Side-chain swaps in a minibinder against a lipoyl-binding domain-containing protein

The surface that the binder covers lies in the N-terminal part of the target, a lipoyl-binding domain-containing protein. It is built mostly from beta strands, with aromatic and aliphatic side chains in the middle and charged ones around the rim. The starting binder has 63 residues and lays its first helix along this surface, with further contacts from its second helix. All structures and binding outcomes described here come from computation, and none is measured.

Target sequence: MVKKKKVIYHGREFIIELLDNQQIQIDGYVFSPKVVQQAENRFKVTFGKYSFILEKINGKFYLEGEEVDINIRPYIEVENSIINSNLPKNSNVKAPIPGKIFQILVKEQDIVKKGQELLILEAMKMRNRILAPISGKITKIFPKPGDNVFQDQELISIMQNSKE

Starting binder sequence: SEDEEEAEALFPAVAGRFMERVLRRVARGGPPPSPEEERLLRMYRRRLPKAYEVVMERLRAEQ

The predicted pose of the binder on its target:
């Protein structure tokens, strides 16, 4: 079993797989940073010939003394088939390209069907309609009309209702 | 340990500093990126392209 952690950094989700020999894997890329604890809340992170100091103080992380806006959560894989069949699925609708939110066509708690239009993203002189990837209930809408968004930025969360 | 695992999970944030060091080295005529460094640059550019461009703009301004 490979230990995994979910990290939110710059509004983007990363799945970090902790491999043997202090290797990690992100998006299929393997890296071998060396992490050495120098003191209770202080770590030296080395990659190739470069090193940086990482500190954890009062639940916040500092890289070379500058606060890093990052959230770490345990990644839990449910291996029990009974538990898997009963868990609601959550789908995060993300921006396929950078752009500006032109209009949001749904509200939180709306029930949507797969393929239903959720919002209009204006990019490259075009209005791109963003569609629901699954049927379900809108649980969160993160941006507002007029906001600029990055590629892969989370826009809308949909919770799929479990149906046997 | 849990503390070391937590520090390892912060690699996406630390990767930006490593990327800047690699790009600066190459800009100053140093060796090209190693295979592992190339993987870092590709991942970062794909996942965080705006942050990548900020680093590139900063390095150009230093010339």

Each round makes one or more swaps in the best design so far and compares the result with that design. Swaps always refer to binder positions.

Round 1 makes E4V, near the start of the first helix. If tested, it should come out ahead of the starting design. The original glutamate only grazes target V35, Q37 and F43, whereas the valine settles against V35. A small nonpolar side chain probably suits this greasy spot better than a carboxylate, which is costly to shield from water. E4V is carried forward.

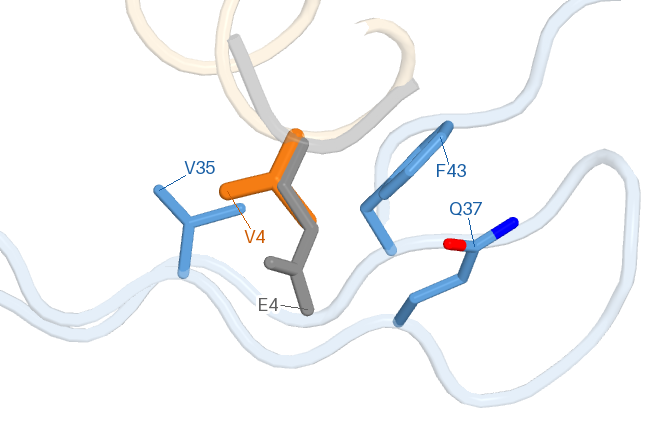
E4V beside target V35, Q37 and F43, with the old side chain in gray, the new one in orange and target residues in blue. Dashes in these pictures mark polar contacts in a single prediction; some don't hold up in repeat predictions, and the text doesn't count them.

Round 2 combines E2M, in the N-terminal loop, with E8Q, in the first helix. For binding to the target, the pair is predicted to be beneficial. Binder E2 has no lasting contact, but M2 lies against target N41, F43, L54, E55, K56 and F61, and its backbone hydrogen-bonds to that of target E40. Position 8 moves from target V35 to L18 and I24, and binder E5 gains a salt bridge to target K5. Anchoring a loose end with a flexible, nonpolar side chain is a plausible source of the gain, but neither swap is tried alone, so the credit cannot be divided. Both are kept.

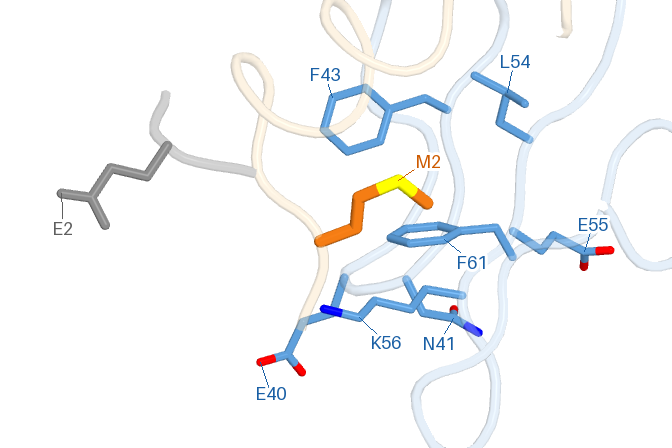
E2M with target E40, N41, F43, L54, E55, K56 and F61, the old binder overlaid on the new pose.

Round 3 introduces R46Y in the second helix. The variant is annotated as affinity-preserving in the prediction. The arginine skims target D27, Y29 and Q151, and the tyrosine is just as loosely placed near P96 and Q151. An aromatic ring presumably adds little when it has no surface to lie against. The arginine stays.

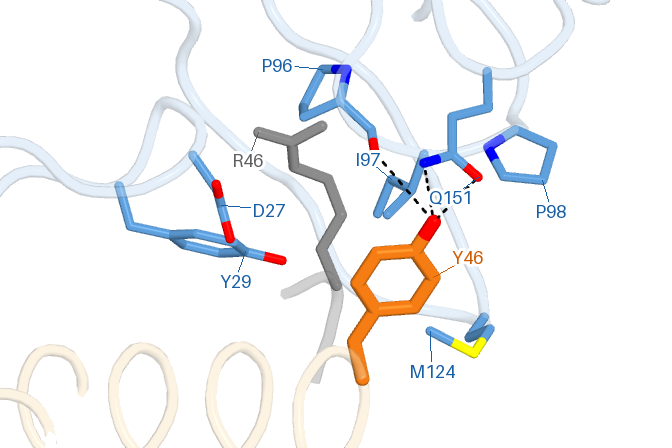
R46Y with nearby target residues, including D27, Y29, P96 and Q151.

Round 4 tries D3S in the N-terminal loop. It should come out level with the best design so far. Aspartate and serine both make only glancing contact with target F43. Binder V14 picks up target F52, while the contact of binder V4 with target V35 and the salt bridge from binder E5 to target K5 drop away. Either small polar residue appears acceptable here, and the swap is not adopted.

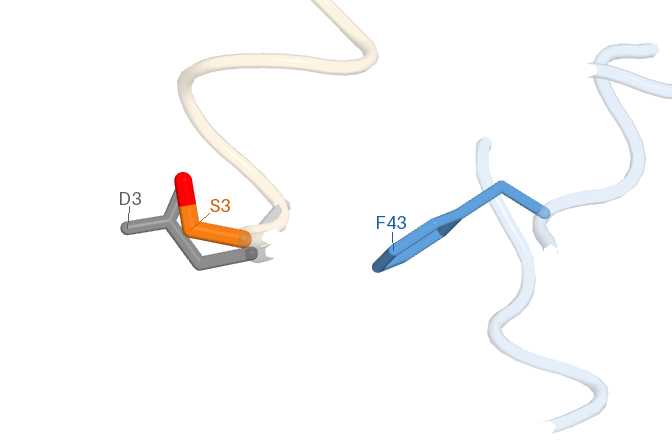
D3S next to target F43.

Round 5 makes L10A in the first helix. For binding, the swap is predicted to be inconsequential. The leucine touches target L54, F61, I70 and I72, and the alanine reaches only L54. Such a loss of nonpolar contact would usually be expected to cost something. New contacts from binder E6 to target I72 and from binder A13 to target V68 may compensate, though they do not fully explain the tolerance. L10 is retained.

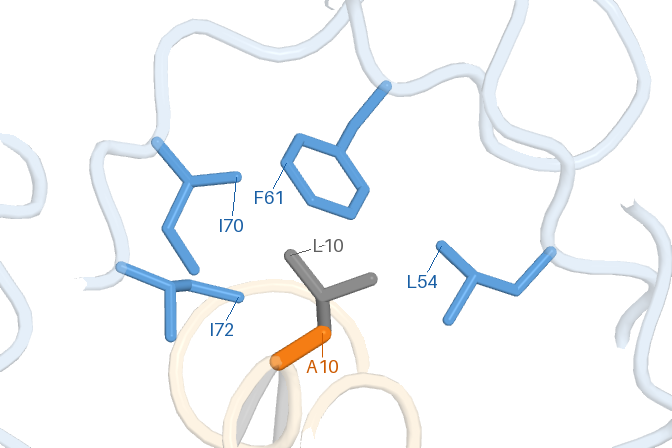
L10A among target L54, F61, I70 and I72.

Round 6 tests E5Q, also in the first helix. The prediction classes this variant as affinity-preserving. The glutamate forms salt bridges with target K3 and K5 and rests on L18, while the glutamine keeps only the L18 contact. Exposed salt bridges often contribute little net energy because water solvates the separated charges well, which may be the case here. The design keeps E5.

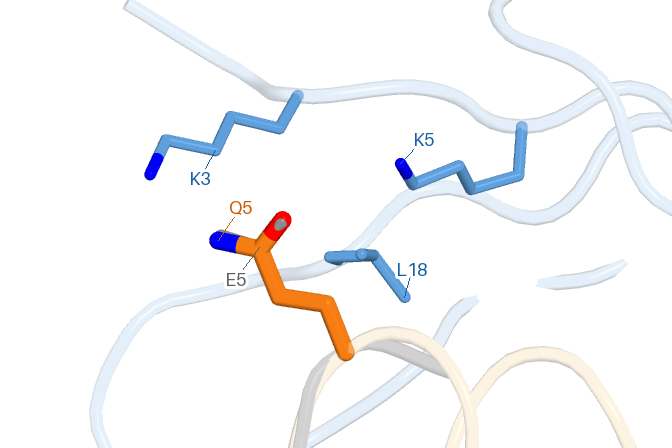
E5Q with target K3, K5 and L18.

Round 7 returns to the second helix with R46E. If tested, it should come out ahead of the best design so far. The glutamate holds no stable contact with the target, so even the arginine's faint ones disappear. The binder shifts, however. Its Q8 gains a hydrogen bond to the backbone of target Q22, its P12 reaches target I26, and its V14 reaches target F47. Binder F18 lets go of target V45 and T46, and binder R21 leaves target Y50. Because tyrosine at position 46 makes no difference, the gain may come from adding negative charge more than from removing arginine, though no direct contact accounts for it. R46E is carried forward.

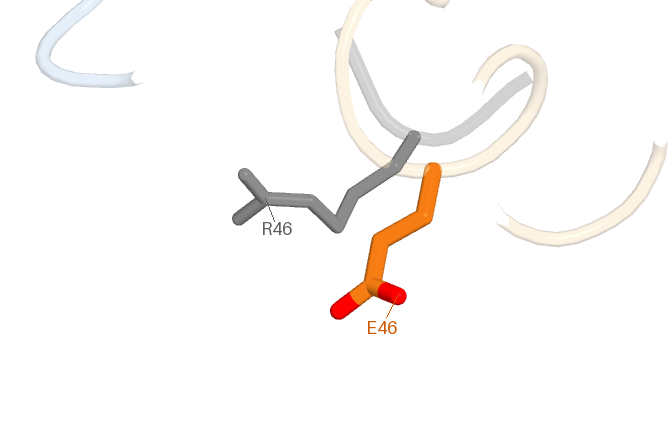
R46E, with the old binder overlaid on the new pose and no target residue near enough to draw.

Round 8 makes D3L in the N-terminal loop. The swap is predicted to be harmful to binding. Like the aspartate, the leucine hardly reaches target F43. The pose moves and undoes part of the previous rearrangement, with binder Q8 losing its hydrogen bond to target Q22 and binder V14 losing target F47. Aspartate and serine can both cap the start of a helix and leucine cannot, which could explain why only serine is tolerated as a replacement. D3 stays.

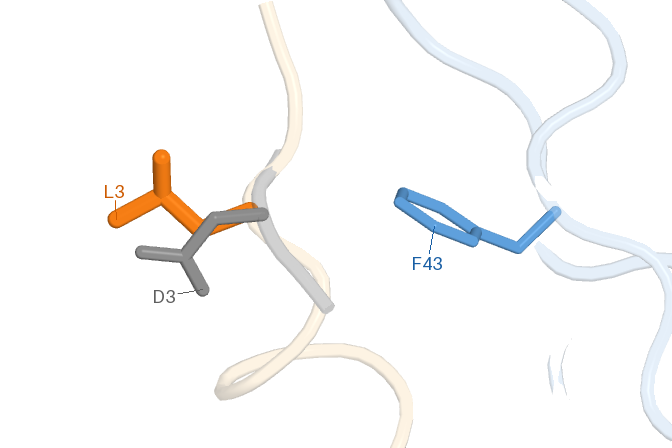
D3L next to target F43.

Round 9 pairs E6Y in the first helix with L40I in the second. The variant is annotated as affinity-lowering in the model. Tyrosine at position 6 keeps the contacts with target F61 and I72 but gives up the salt bridge to K56. Position 40 stays on target F47 and trades Y50 for F31. The binder's N-terminus also loosens, losing the backbone hydrogen bond between its M2 and target E40, and binder R25 comes close to the like-charged target K49. Either swap could be responsible, and both are discarded.

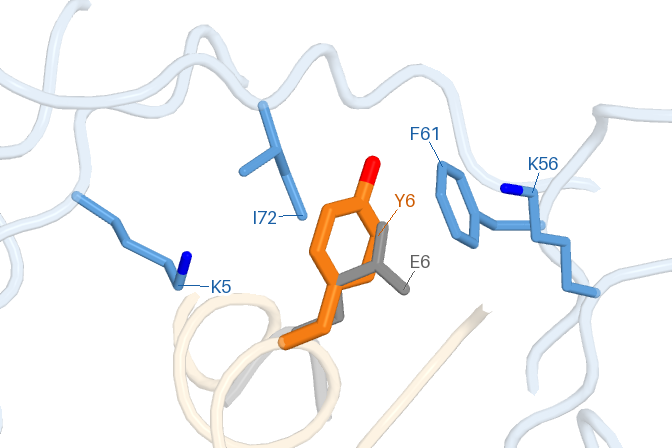
E6Y with target K5, K56, F61 and I72.

Round 10 combines D3M in the N-terminal loop with R47I in the second helix. This design should come out far behind the best design so far. The methionine remains at the fringe of target F43. Binder R47 lies on the rings of target Y29 and F31, whereas the isoleucine sits against F14 and makes a backbone hydrogen bond to target R12. The binder shifts, and its links to target K5, Q22 and I26 through E5, Q8 and P12 are lost. A long arginine may suit the aromatic patch better than a short branched residue, but D3M resembles the unfavorable D3L, so the loss cannot be assigned to one swap. Neither is kept.

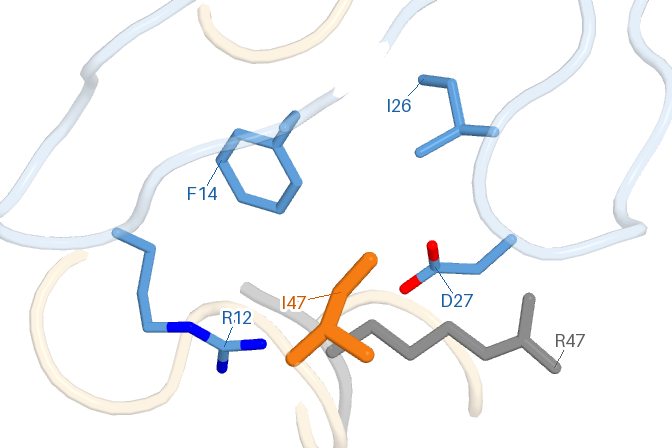
R47I with target R12, F14, I26 and D27, the old binder overlaid on the new pose.

Round 11 tries Q8Y in the first helix. Its predicted effect on binding is negligible. The tyrosine keeps target L18 and I24, spreads onto N21, Q22, P33 and V35, and hydrogen-bonds to the backbone of N21 in place of Q22. Nearby, binder V4 loses target V35 and binder E5 loses its salt bridge to target K3. The larger ring may gain its contacts partly at its neighbors' expense. Q8 is retained.

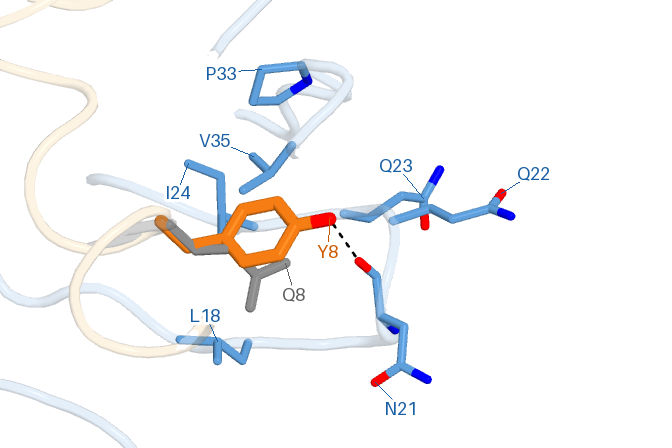
Q8Y with target residues including L18, N21, Q22, I24, P33 and V35.

Round 12 makes Y52W in the third helix. The computed annotation for this variant is affinity-preserving. Neither ring keeps a regular contact with the target, and the one addition is a distant hydrogen bond from binder R17 to the backbone of target E66. Enlarging a side chain outside the interface apparently offers nothing, and the tyrosine stays.

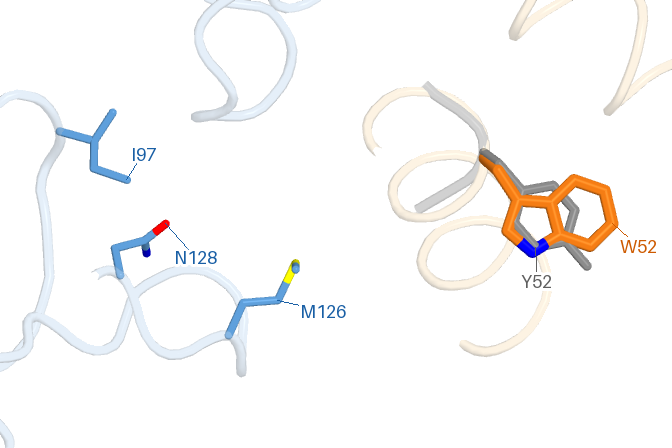
Y52W with target I97, M126 and N128.

Round 13 introduces F18Y in the first helix. If tested, it should come out behind the best design so far. Both rings sit among target F47, Y50 and F52, but with tyrosine the pose shifts, and binder Q8, P12 and V14 lose their respective holds on target Q22, I26 and F47. The added hydroxyl finds no hydrogen-bond partner on the target and is probably awkward to fit into this aromatic cluster. F18 is kept.

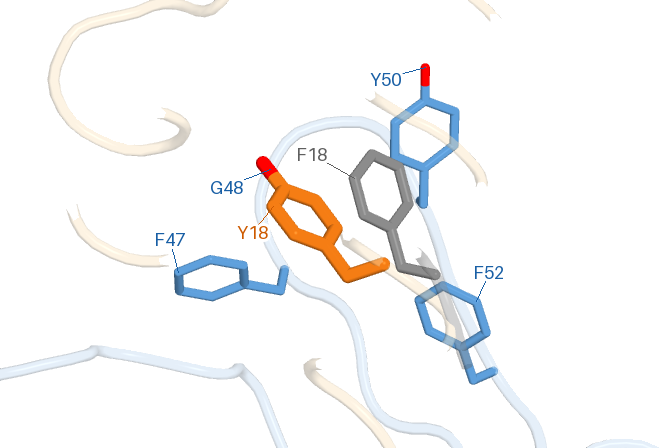
F18Y with target F47, G48, Y50 and F52.

Round 14 makes E46K in the second helix. For binding to the target, the swap is predicted to be harmful. Neither side chain has a persistent target contact, yet the binder moves. Its F18 and R21 regain the contacts they have with arginine at position 46, while its P12 and V14 leave target I26 and F47. Glutamate is thus favored over both arginine and lysine, with tyrosine matching arginine. This suggests an indirect benefit of negative charge, through long-range electrostatics or the arrangement of the binder's own helices. E46 stays.

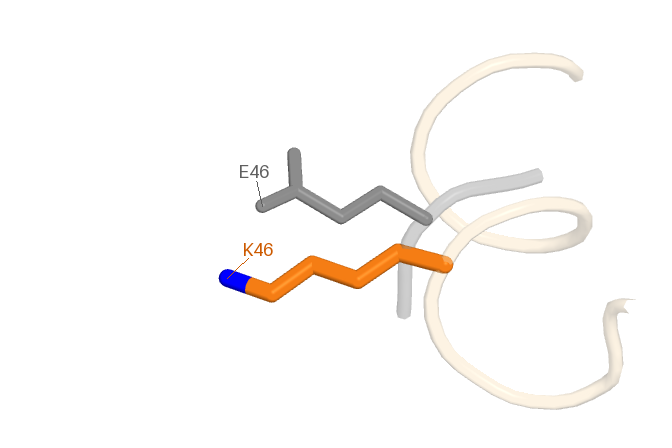
E46K, with the old binder overlaid on the new pose and no target residue within drawing range.

Round 15 tests V14D in the middle of the first helix. The variant is modelled as strongly affinity-lowering. The valine nestles among target V45, F47, F52 and L63, and the aspartate retains only F52 and L63. The pose changes, and the backbone hydrogen bond from binder M2 to target E40 breaks. The likely cause is the heavy cost of burying a charge among nonpolar side chains, compounded by aspartate's poor fit within helices. V14 is retained.

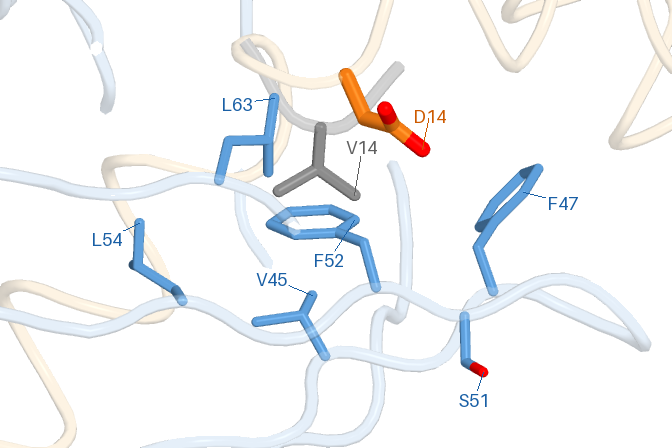
V14D with target residues including V45, F47, F52 and L63.

Round 16 makes E53A in the third helix. It should come out level with the best design so far. The glutamate forms a salt bridge with target R12, and the alanine simply touches that residue. As with E5Q, a charge pair at the rim seems dispensable, perhaps here because binder E57 also pairs with target R12. The swap is not adopted.

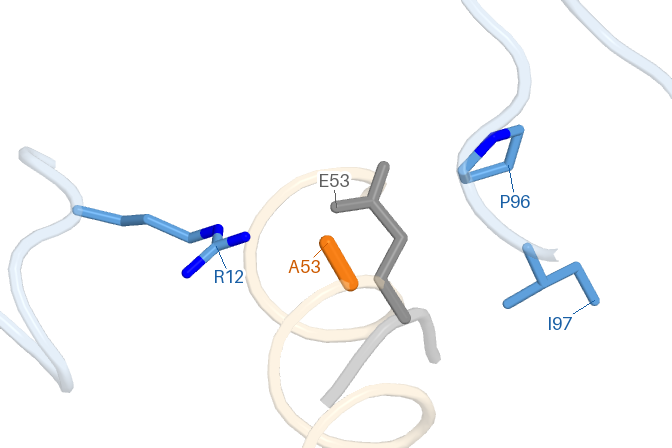
E53A with target R12, P96 and I97.

The best design overall is the one from round 7, carrying E2M/E4V/E8Q/R46E. It is predicted to bind far better than the starting design, and its interface is modelled with confidence.

Final binder sequence: SMDVEEAQALFPAVAGRFMERVLRRVARGGPPPSPEEERLLRMYRERLPKAYEVVMERLRAEQ

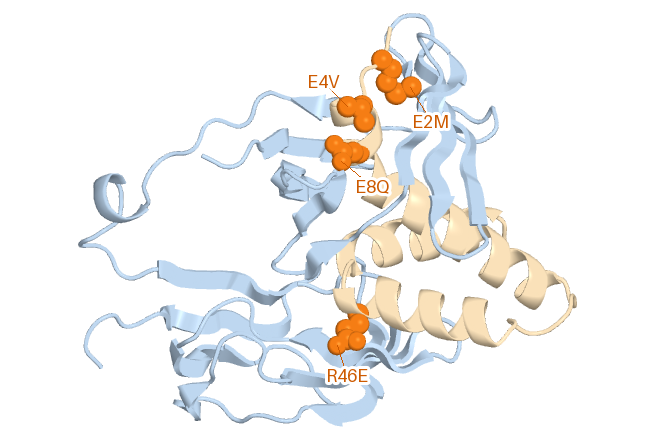
The whole final complex, with the target in pale blue, the binder in pale orange and the side chains that differ from the start as orange spheres.

The predictions favor a binder whose first helix presents a nonpolar face to the target's strands. Position 14 suits a nonpolar residue such as valine against target V45, F47, F52 and L63, and position 18 prefers phenylalanine to tyrosine among target F47, Y50 and F52. Binder F11 and P12 extend this face over target F14, I16, I24, I26 and F31, although neither is varied. At the N-terminal end, the favored design has valine at position 4 on target V35 and F43, along with the jointly introduced methionine at 2 and glutamine at 8. Position 3 does best with a small polar residue, and position 46 with glutamate despite its lack of direct contact.

There is latitude for alanine at 10, tyrosine at 8 and tryptophan at 52, and the salt bridges from positions 5 and 53 can each be given up. The predictions argue against a charge at 14, a hydroxyl on the ring at 18, leucine at 3 and a positive residue at 46. They also favor keeping binder E6, L40 and R47, with less certainty because each is changed only as part of a pair.